How do you grip a surface where arginines sit among acids, small polar groups and a few greasy side chains? That is the problem posed by this site on a bacterial SpoVG family protein. A strand presents R43 and R45, the adjoining turn offers M41, and a helix carries E70, R74, T77 and T78, with R85 just beyond. A binder has to accommodate both charges while finding something to pack against.

Our binder is an antibody Fv. Its structures and the changes in binding described here all come from computation, and none has been measured.

Target: MQDAPAPERVSLRVVAHDFAYVSVRLPGVSLSGIQAKRDGMGRVRLVFPVTTGRDGQEYPLMALQPGTLEAVTRAVTTAWAEASRPSQGVH

Starting design: VH: QVQLQQSGPELEKPGASVKISCKASGYNISDYFMNWVKQSHGKSLEWIGLIYAGTDFISYNQKFRGKATLTVDKSSSTAYMDLLSLTSEDSAVYFCARDNISDFSFDYWGSGTPVTVSS VL: DIELTQSPAIMSASPGEKVTMTCSASSSVSQIHWYQQKSGTSPKRWIYDTSNLVSGVPGRFSGSGSGNSYSLTISSVEAEDDATYYCQQQNNNSMTFGSGTKVEIK

Modelled complex:
Amino acid sequence: MQDAPAPERVSLRVVAHDFAYVSVRLPGVSLSGIQAKRDGMGRVRLVFPVTTGRDGQEYPLMALQPGTLEAVTRAVTTAWAEASRPSQGVH
Amino acid sequence: QVQLQQSGPELEKPGASVKISCKASGYNISDYFMNWVKQSHGKSLEWIGLIYAGTDFISYNQKFRGKATLTVDKSSSTAYMDLLSLTSEDSAVYFCARDNISDFSFDYWGSGTPVTVSS
Amino acid sequence: DIELTQSPAIMSASPGEKVTMTCSASSSVSQIHWYQQKSGTSPKRWIYDTSNLVSGVPGRFSGSGSGNSYSLTISSVEAEDDATYYCQQQNNNSMTFGSGTKVEIK
């Protein structure tokens, strides 16, 4: 099984050490409204936007196929880790 | 095809050290977290720690701090665990296991490295 | 750390029987993963995020639960299901496994 290709771009808006908003560019589509939660080890879970049904249950507004989900999550994990590196000469 | 190939069985004396290898193939070792797990007497599983070679991040289970040291050689795609100051309580099978990047389950496991510590 | 208690520790079943094993957490967790390990082999990922079957896992397996209480069910056990099943949680940067449920097929 080949890995899905990396997304063309990921963009993070980091809100807290464990929370960011994510936008993703895939071939033919741009996705926004995705959240990323990061644990103390730097591992990331994506949380997709939801709607609430009449039963009070939440339903995802979008989903990624498993291979694409892994590729996007890997890109977000790397991008967030890079954004967290201390810069030389800056506090 | 993802594979994790571990080094063979070790027989050591108390006080010695051992270095266990886990060679990753079929993916880029820098893109995933690698975990190490101890299985005692064919039963209990204990998480030892993880290493993320992409950023050189390492996290240990408190119980194994000072006992285990995790490293990765990216050029050989090989993760290592050193076990220090061996005692009979360290006799176990040791596994490497890769995180699934999206859900953190351990999606691929190494073959296991038996370590026997006897006087 | 969150302790996971698996029950029963050992069970026997005949082919065709329904078996259910439980994994109880000492504190609420969001998800449980399940692994199958056959004697002399490495664990294999079996069920992830509580209820998702890994590709290739037979449809007779199911997982369910929330909070403190989770289960793995085999609707009609087969000889190849003879193995030990471990649950795992990863909340609060803590990674713990249950002690396992050994299923023996007669």
């Amino acid at each position: 099984m080949q890995d899905a290709p990396a997304p063309e771009r990921v963009s993070l808006r980091v809100v807290a050490h464990d929370f960011a908003y994510v936008s993703v560019r895939l071939p033919g589509v741009s996705l926004s409204g995705i959240q990323a939660k990061r644990d103390g080890m730097g591992r990331v879970r994506l949380v997709f936007p939801v709607t609430t049904g009449r039963d009070g249950q939440e339903y995802p507004l979008m989903a990624l196929q498993p291979g694409t989900l892994e590729a996007v999550t890997r890109a977000v994990t790397t991008a967030w880790a890079e954004a967290s590196r201390p810069s030389q000469g800056v506090h | 095809q993802v594979q994790l190939q571990q080094s063979g069985p070790e027989l050591e004396k108390p006080g010695a050290s051992v270095k266990i290898s886990c060679k990753a193939s079929g993916y880029n070792i820098s893109d995933y977290f690698m975990n190490w797990v101890k299985q005692s007497h064919g039963k209990s599983l204990e998480w030892i720690g993880l290493i993320y070679a992409g950023t050189d991040f390492i996290s240990y289970n408190q119980k194994f701090r000072g006992k285990a040291t995790l490293t990765v050689d990216k050029s050989s795609s090989t993760a290592y665990m050193d076990l220090l100051s061996l005692t009979s309580e360290d006799s176990a099978v040791y596994f490497c296991a890769r995180d699934n990047i999206s859900d953190f389950s351990f999606d691929y496991w190494g073959s296991g490295t038996p370590v026997t510590v006897s006087s | 750390d969150i302790e996971l208690t698996q029950s029963p520790a050992i069970m026997s079943a005949s082919p065709g029987e329904k078996v259910t094993m439980t994994c109880s957490a000492s504190s609420s967790v969001s998800q449980i993963h399940w692994y199958q390990q056959k004697s002399g082999t490495s664990p294999k990922r079996w069920i992830y995020d509580t209820s998702n079957l890994v590709s290739g896992v037979p449809g007779r397996f199911s997982g369910s639960g929330s909070g403190n209480s989770y289960s793995l069910t085999i609707s009609s056990v087969e000889a190849e299901d003879d193995a030990t099943y471990y649950c795992q949680q990863q909340n609060n940067n803590s990674m713990t496994f249950g002690s396992g449920t050994k299923v023996e097929i007669k």

Numbering runs sequentially along each chain. Antibody positions carry the label VH or VL, and the residues they contact belong to the target. Each candidate is made from the working design, the best so far, and compared with it.

We begin with VH F104G and VL Q90N. The CDR-H3 phenylalanine lies against target R43, V44 and R45, and the CDR-L3 glutamine hydrogen bonds to R43. In simulations, this candidate binds far less favorably than the working design. No reliable pose emerges, but removing a ring and shortening an amide plausibly weakens the hold on R43 from both chains.

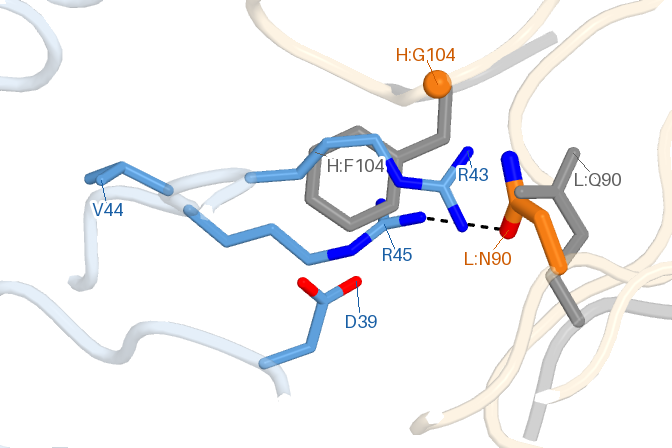
VH F104G and VL Q90N near target D39, R43, V44 and R45, with old side chains gray, new ones orange and target residues blue. Here and below, any dashes link polar atoms that lie close in one sampled model; the text goes by what most predictions agree on, which may be fewer bonds.

VL M95I replaces a CDR-L3 methionine resting on target M41. The predicted verdict is neutral, so methionine stays. Isoleucine gives up that contact and only grazes R43, suggesting that this methionine pairing contributes little.

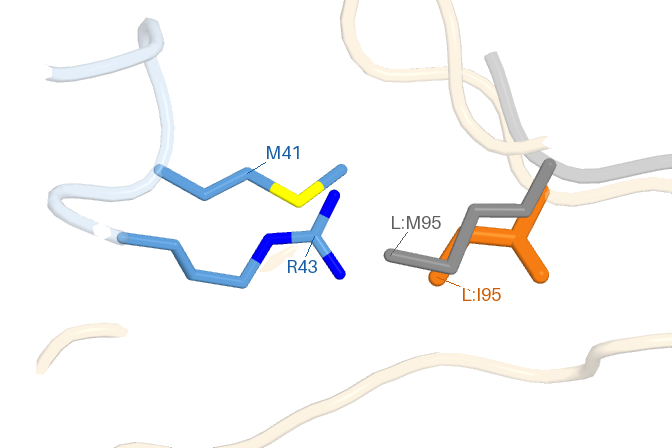
VL M95I beside target M41 and R43.

Next is VH T55I, where a CDR-H2 threonine brushes target A81 and R85. Binding drops, according to the model. Isoleucine packs more fully against both residues, so the contacts do not explain the loss.

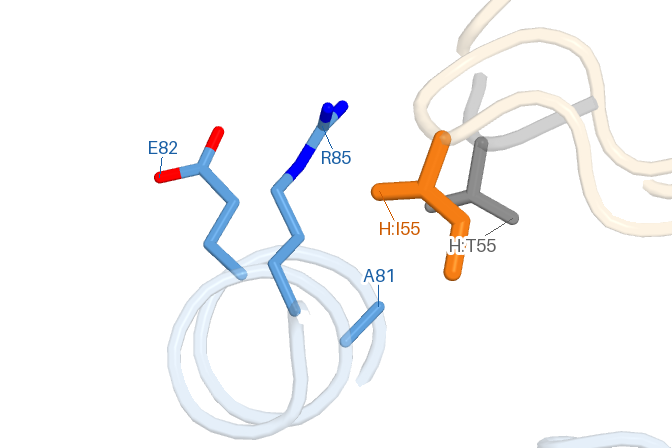
VH T55I with target A81, E82 and R85.

Now take VH D31H, Y32P, N100Y and F104L together. The first two old residues engage target R74, by salt bridge and hydrogen bond respectively, while VH N100 hydrogen bonds to E70 and VH F104 covers the strand. The predicted effect is severely detrimental, and the pose is uncertain. Helix and strand contacts are disturbed at once, so no single substitution can be blamed.

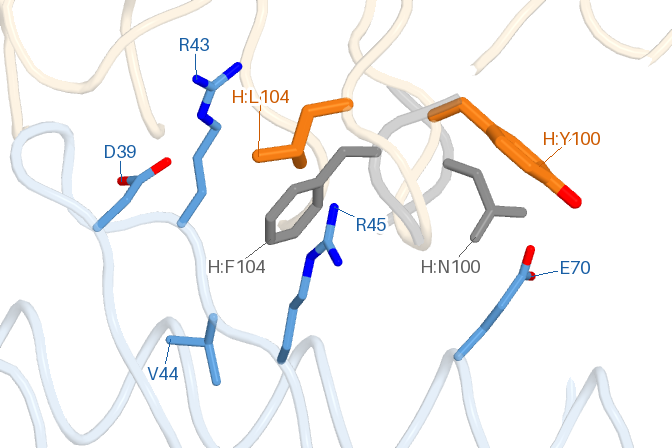
VH F104L and N100Y near target D39, R43, V44, R45 and E70.

VH D31Y, L50S, S102D and F104M alter residues touching target R74, M41, L69 and the strand, in that order. The simulated complex is less favorable. There is no dependable pose, though losing a salt bridge and placing an acid near target E70 could both cost something.

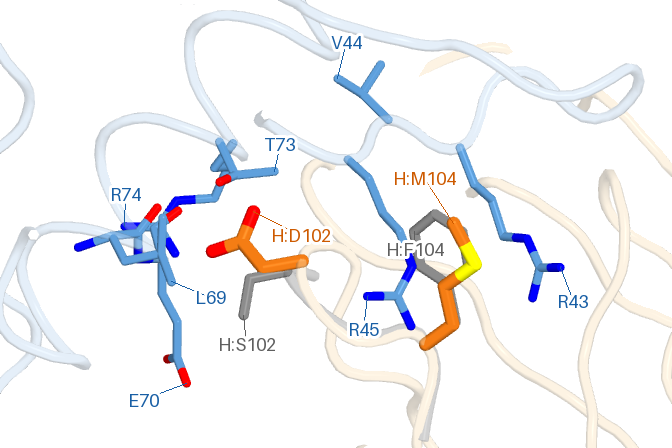
VH F104M and S102D, overlaid on the earlier pose, with target R43, V44, R45, L69, E70, T73 and R74.

VH N100Y returns with VL D49N, changing the hydrogen bond partner of target E70 and the CDR-L2 acid paired with R45. The computed verdict is strongly unfavorable. The model cannot place the antibody with confidence, and either the bulky tyrosine or the missing charge could be responsible.

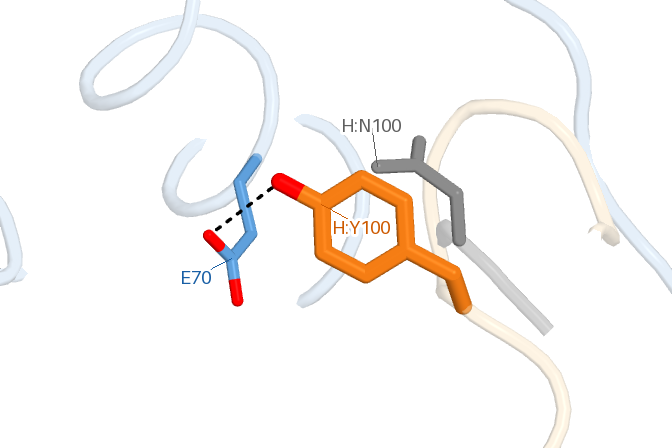
VH N100Y beside target E70.

VH Y52S changes a CDR-H2 tyrosine that hydrogen bonds to target T78. Predicted binding falls, with no trustworthy pose. Serine keeps a hydroxyl but probably cannot deliver it to the helix or fill the space the ring leaves.

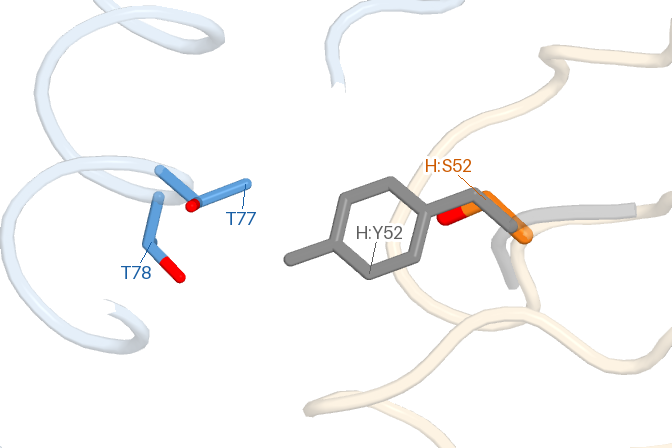
VH Y52S, overlaid on the earlier pose, near target T77 and T78.

The next candidate combines VH S30A, Y32K, F57Q and D99L. The serine has no stable contact, the tyrosine bonds to target R74, the phenylalanine rests on M41, and the aspartate pairs with R43. The modelled effect is heavily detrimental. The pose is unresolved, leaving the causes entangled.

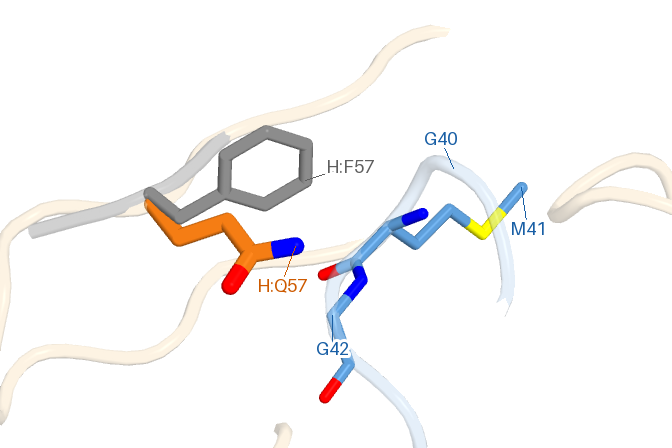
VH F57Q, overlaid on the earlier pose, near target G40, M41 and G42.

VH Y32K alone tests the CDR-H1 tyrosine that bonds to target R74. In simulations it binds much less favorably, again without a settled pose. Trading a neutral ring for a positive charge near arginine is a plausible cause, and this substitution could account for the previous loss by itself.

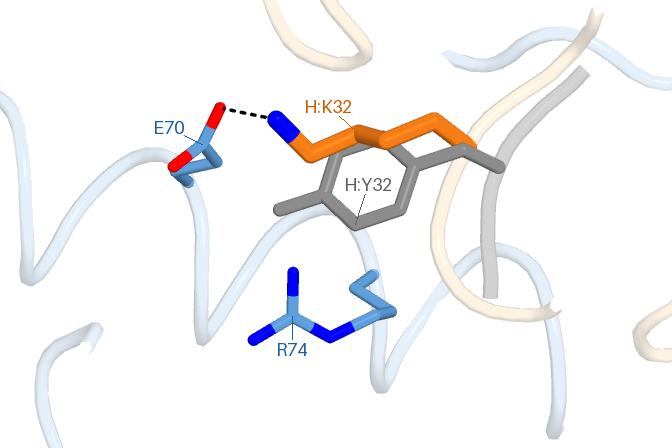
VH Y32K with target E70 and R74.

VH F57Q and D99N revisit the ring on target M41 and the salt bridge to R43. The predicted verdict is favorable, and this pair enters the working design. Glutamine hydrogen bonds to the backbone of target G40 and M41, VH S59 now packs against M41, and the new asparagine only skims R43. An amide may suit the turn's exposed backbone better than a ring does, although the two substitutions share the credit.

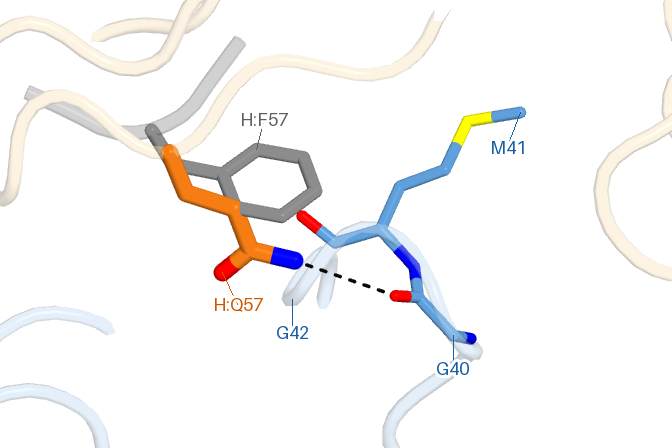
VH F57Q beside target G40, M41 and G42.

VH F104H changes the ring lying along target R43, V44 and R45. Binding rises in the model, and histidine is carried forward. It preserves the packing and adds a hydrogen bond to the V44 backbone, while the backbone of VH G54 gains one to R85. A compact, polar ring probably works because it can both cover the strand and bond to its edge.

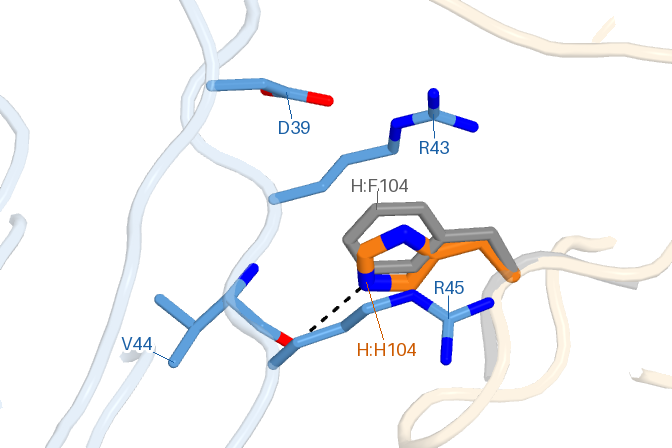
VH F104H with target D39, R43, V44 and R45.

VH D103R and VL M95A replace an aspartate whose backbone bonds to target R45 and the methionine on M41. The expected effect is sharply detrimental, and no clear pose results. Charge reversal near R45 is a reasonable suspect, but the smaller alanine may contribute too.

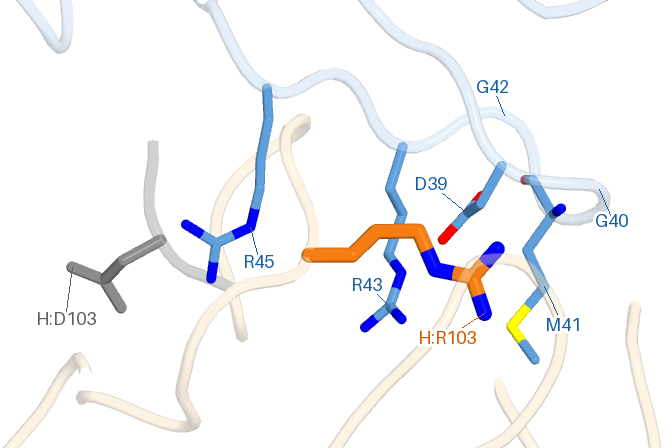
VH D103R, overlaid on the earlier pose, with target D39, G40, M41, G42, R43 and R45.

Then come VH Y52R and D103Q with VL N92K and S94T. In order, the old residues lightly touch the target helix, bond to R45, pack against D39 and graze M41. The simulated candidate binds far less favorably. Arginine does bond to target T78, but the backbone bond to R45 and the packing on D39 disappear. VH Q57 also lets go of the turn and VH F33 loses T77, suggesting a disturbance across the interface.

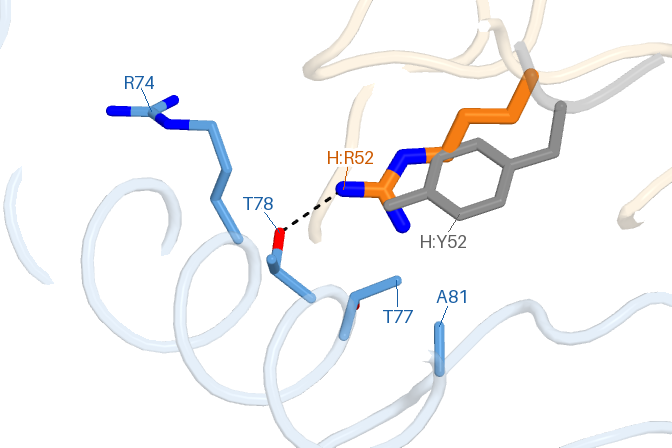
VH Y52R near target R74, T77, T78 and A81.

VH T55I, N100T and I101F arrive with VL Q31Y. Beforehand, VH T55 brushes target A81 and R85, VH N100 bonds to E70, VH I101 packs on E70, T73 and R74, and VL Q31 hardly reaches R45. The computed verdict is favorable, and all four join the working design.

Phenylalanine extends the helix packing to target T77 and bonds to E70 through its backbone, while the new threonine only grazes E70. Tyrosine both packs against R45 and hydrogen bonds to it, and isoleucine settles on T78 and A81. VH D31 and D56 gain salt bridges to R74 and R85, although VH Y32, G54 and Q57 lose hydrogen bonds. Broader coverage of helix and strand may explain the gain, but no substitution can claim it alone. Since VH T55I lost by itself, it either depends on context or is a passenger.

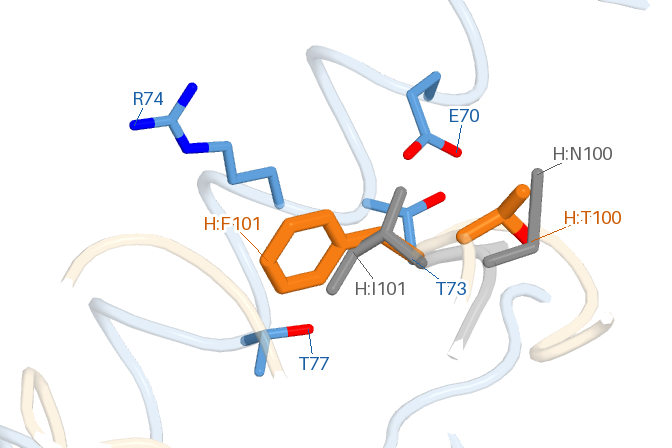
VH I101F and N100T against target E70, T73, R74 and T77.

VH Y52P and D103M alter a light contact with target T77 and T78 and the residue bonded to R45. Modelled binding drops steeply, with no convincing pose. Proline may distort CDR-H2, and methionine removes a negative charge near the strand's arginines.

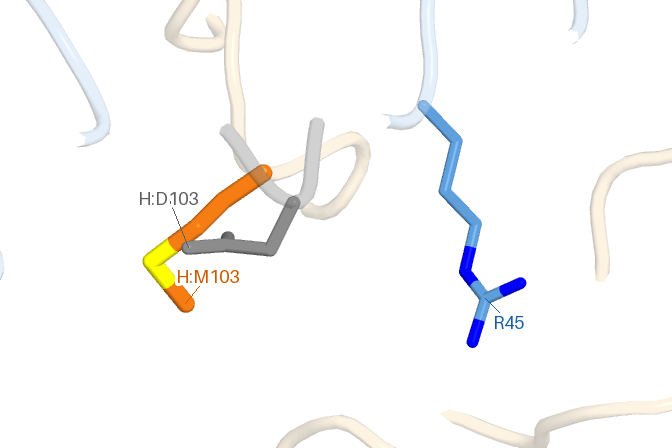
VH D103M beside target R45.

Consider VH Y32R, F33L, D56I and F101N. The tyrosine grazes target D3, E70 and R74, VH F33 spans R43 and T77, the aspartate pairs with R85, and VH F101 covers the helix. The predicted effect is detrimental. Arginine forms salt bridges with target D3 and E70, but packing on T73 and T77 vanishes along with the R85 bridge, and VH D103 ends up near the like-charged E70. The new ion pairs apparently cannot cover these costs.

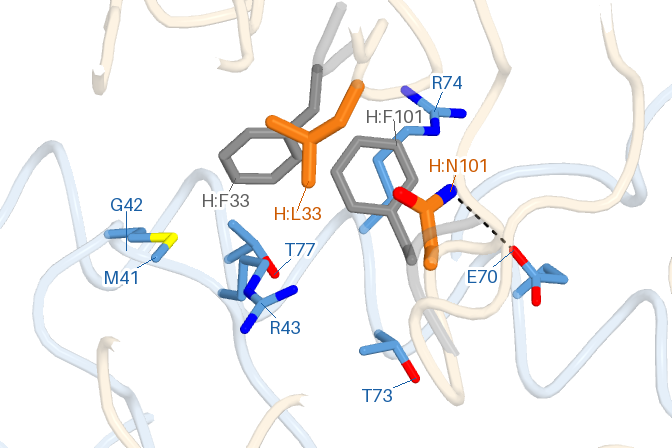
VH F101N and F33L with target M41, G42, R43, E70, T73, R74 and T77.

VH D56M, S59T and H104W, together with VL Y31Q, change the partners of target R85, M41, R43 and V44, and R45, respectively. In simulations, the candidate binds far less favorably. Tryptophan keeps the V44 backbone bond, but the R85 bridge goes and the M41 contact thins. R45 loses its links to VL 31, VL D49 and VH D103, which may be the heaviest cost.

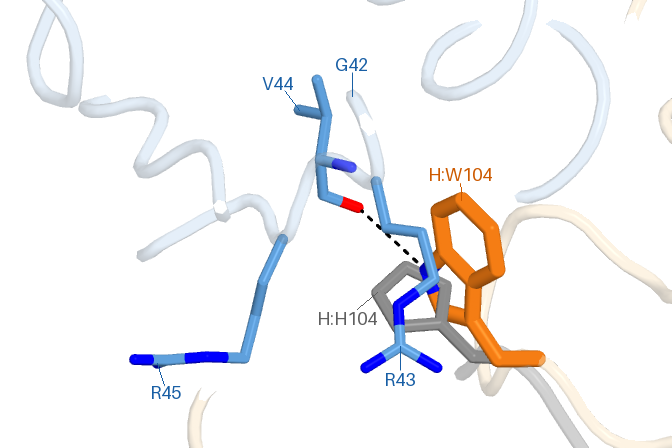
VH H104W near target G42, R43, V44 and R45.

VH D103K changes only the aspartate whose backbone bonds to target R45. The predicted verdict is strongly unfavorable, and the pose is undetermined. Lysine has the same backbone groups, so the side chain evidently matters. Every replacement tried here removes the acid and loses, consistent with a role in complementing the arginines or shaping the loop, though only lysine is tested alone.

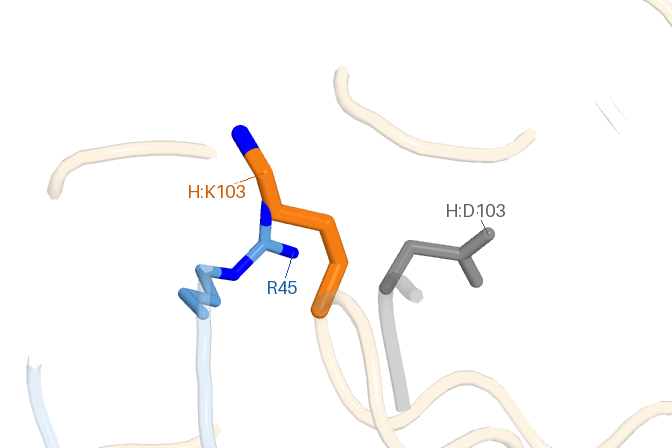
VH D103K, overlaid on the earlier pose, beside target R45.

The best design overall carries VH T55I, F57Q, D99N, N100T, I101F and F104H, plus VL Q31Y. It is predicted to bind far better than the start, and its modelled interface is confident.

Final design: VH: QVQLQQSGPELEKPGASVKISCKASGYNISDYFMNWVKQSHGKSLEWIGLIYAGIDQISYNQKFRGKATLTVDKSSSTAYMDLLSLTSEDSAVYFCARNTFSDHSFDYWGSGTPVTVSS VL: DIELTQSPAIMSASPGEKVTMTCSASSSVSYIHWYQQKSGTSPKRWIYDTSNLVSGVPGRFSGSGSGNSYSLTISSVEAEDDATYYCQQQNNNSMTFGSGTKVEIK

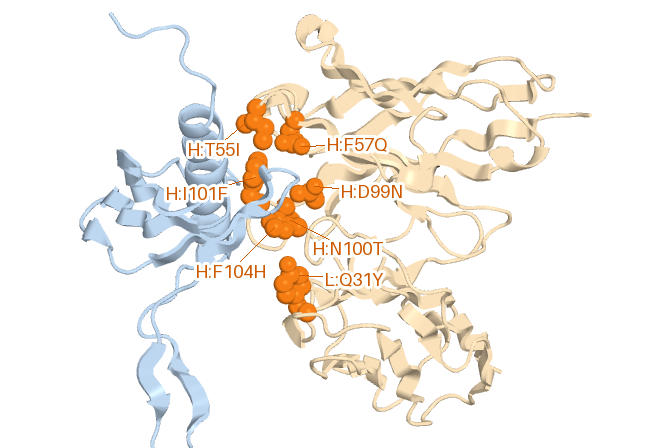
The final complex, with the target pale blue, the antibody pale orange and side chains that differ from the start as orange spheres.

So what does this target want? Along its strand, the predictions favor a small polar ring at VH 104 and glutamine at VL 90 for R43, with acids at VH 103 and VL 49 and tyrosine at VL 31 around R45. Along the helix, they favor aromatic side chains at VH 33 and 101, with aspartates at VH 31 and 56 meeting R74 and R85. Target M41 sits among VH W47, L50, S59 and Q57, where an amide appears to suit the turn. The clearest single gain is histidine at VH 104, while most of the other preferences rest on combined substitutions.

The predictions argue against lysine at VH 32 or 103, against shrinking VH Y52 to serine, and against stripping away the partners of R45. They also caution against judging a design by one contact, since fuller packing or a new salt bridge can accompany a loss, and giving up a salt bridge can accompany a gain.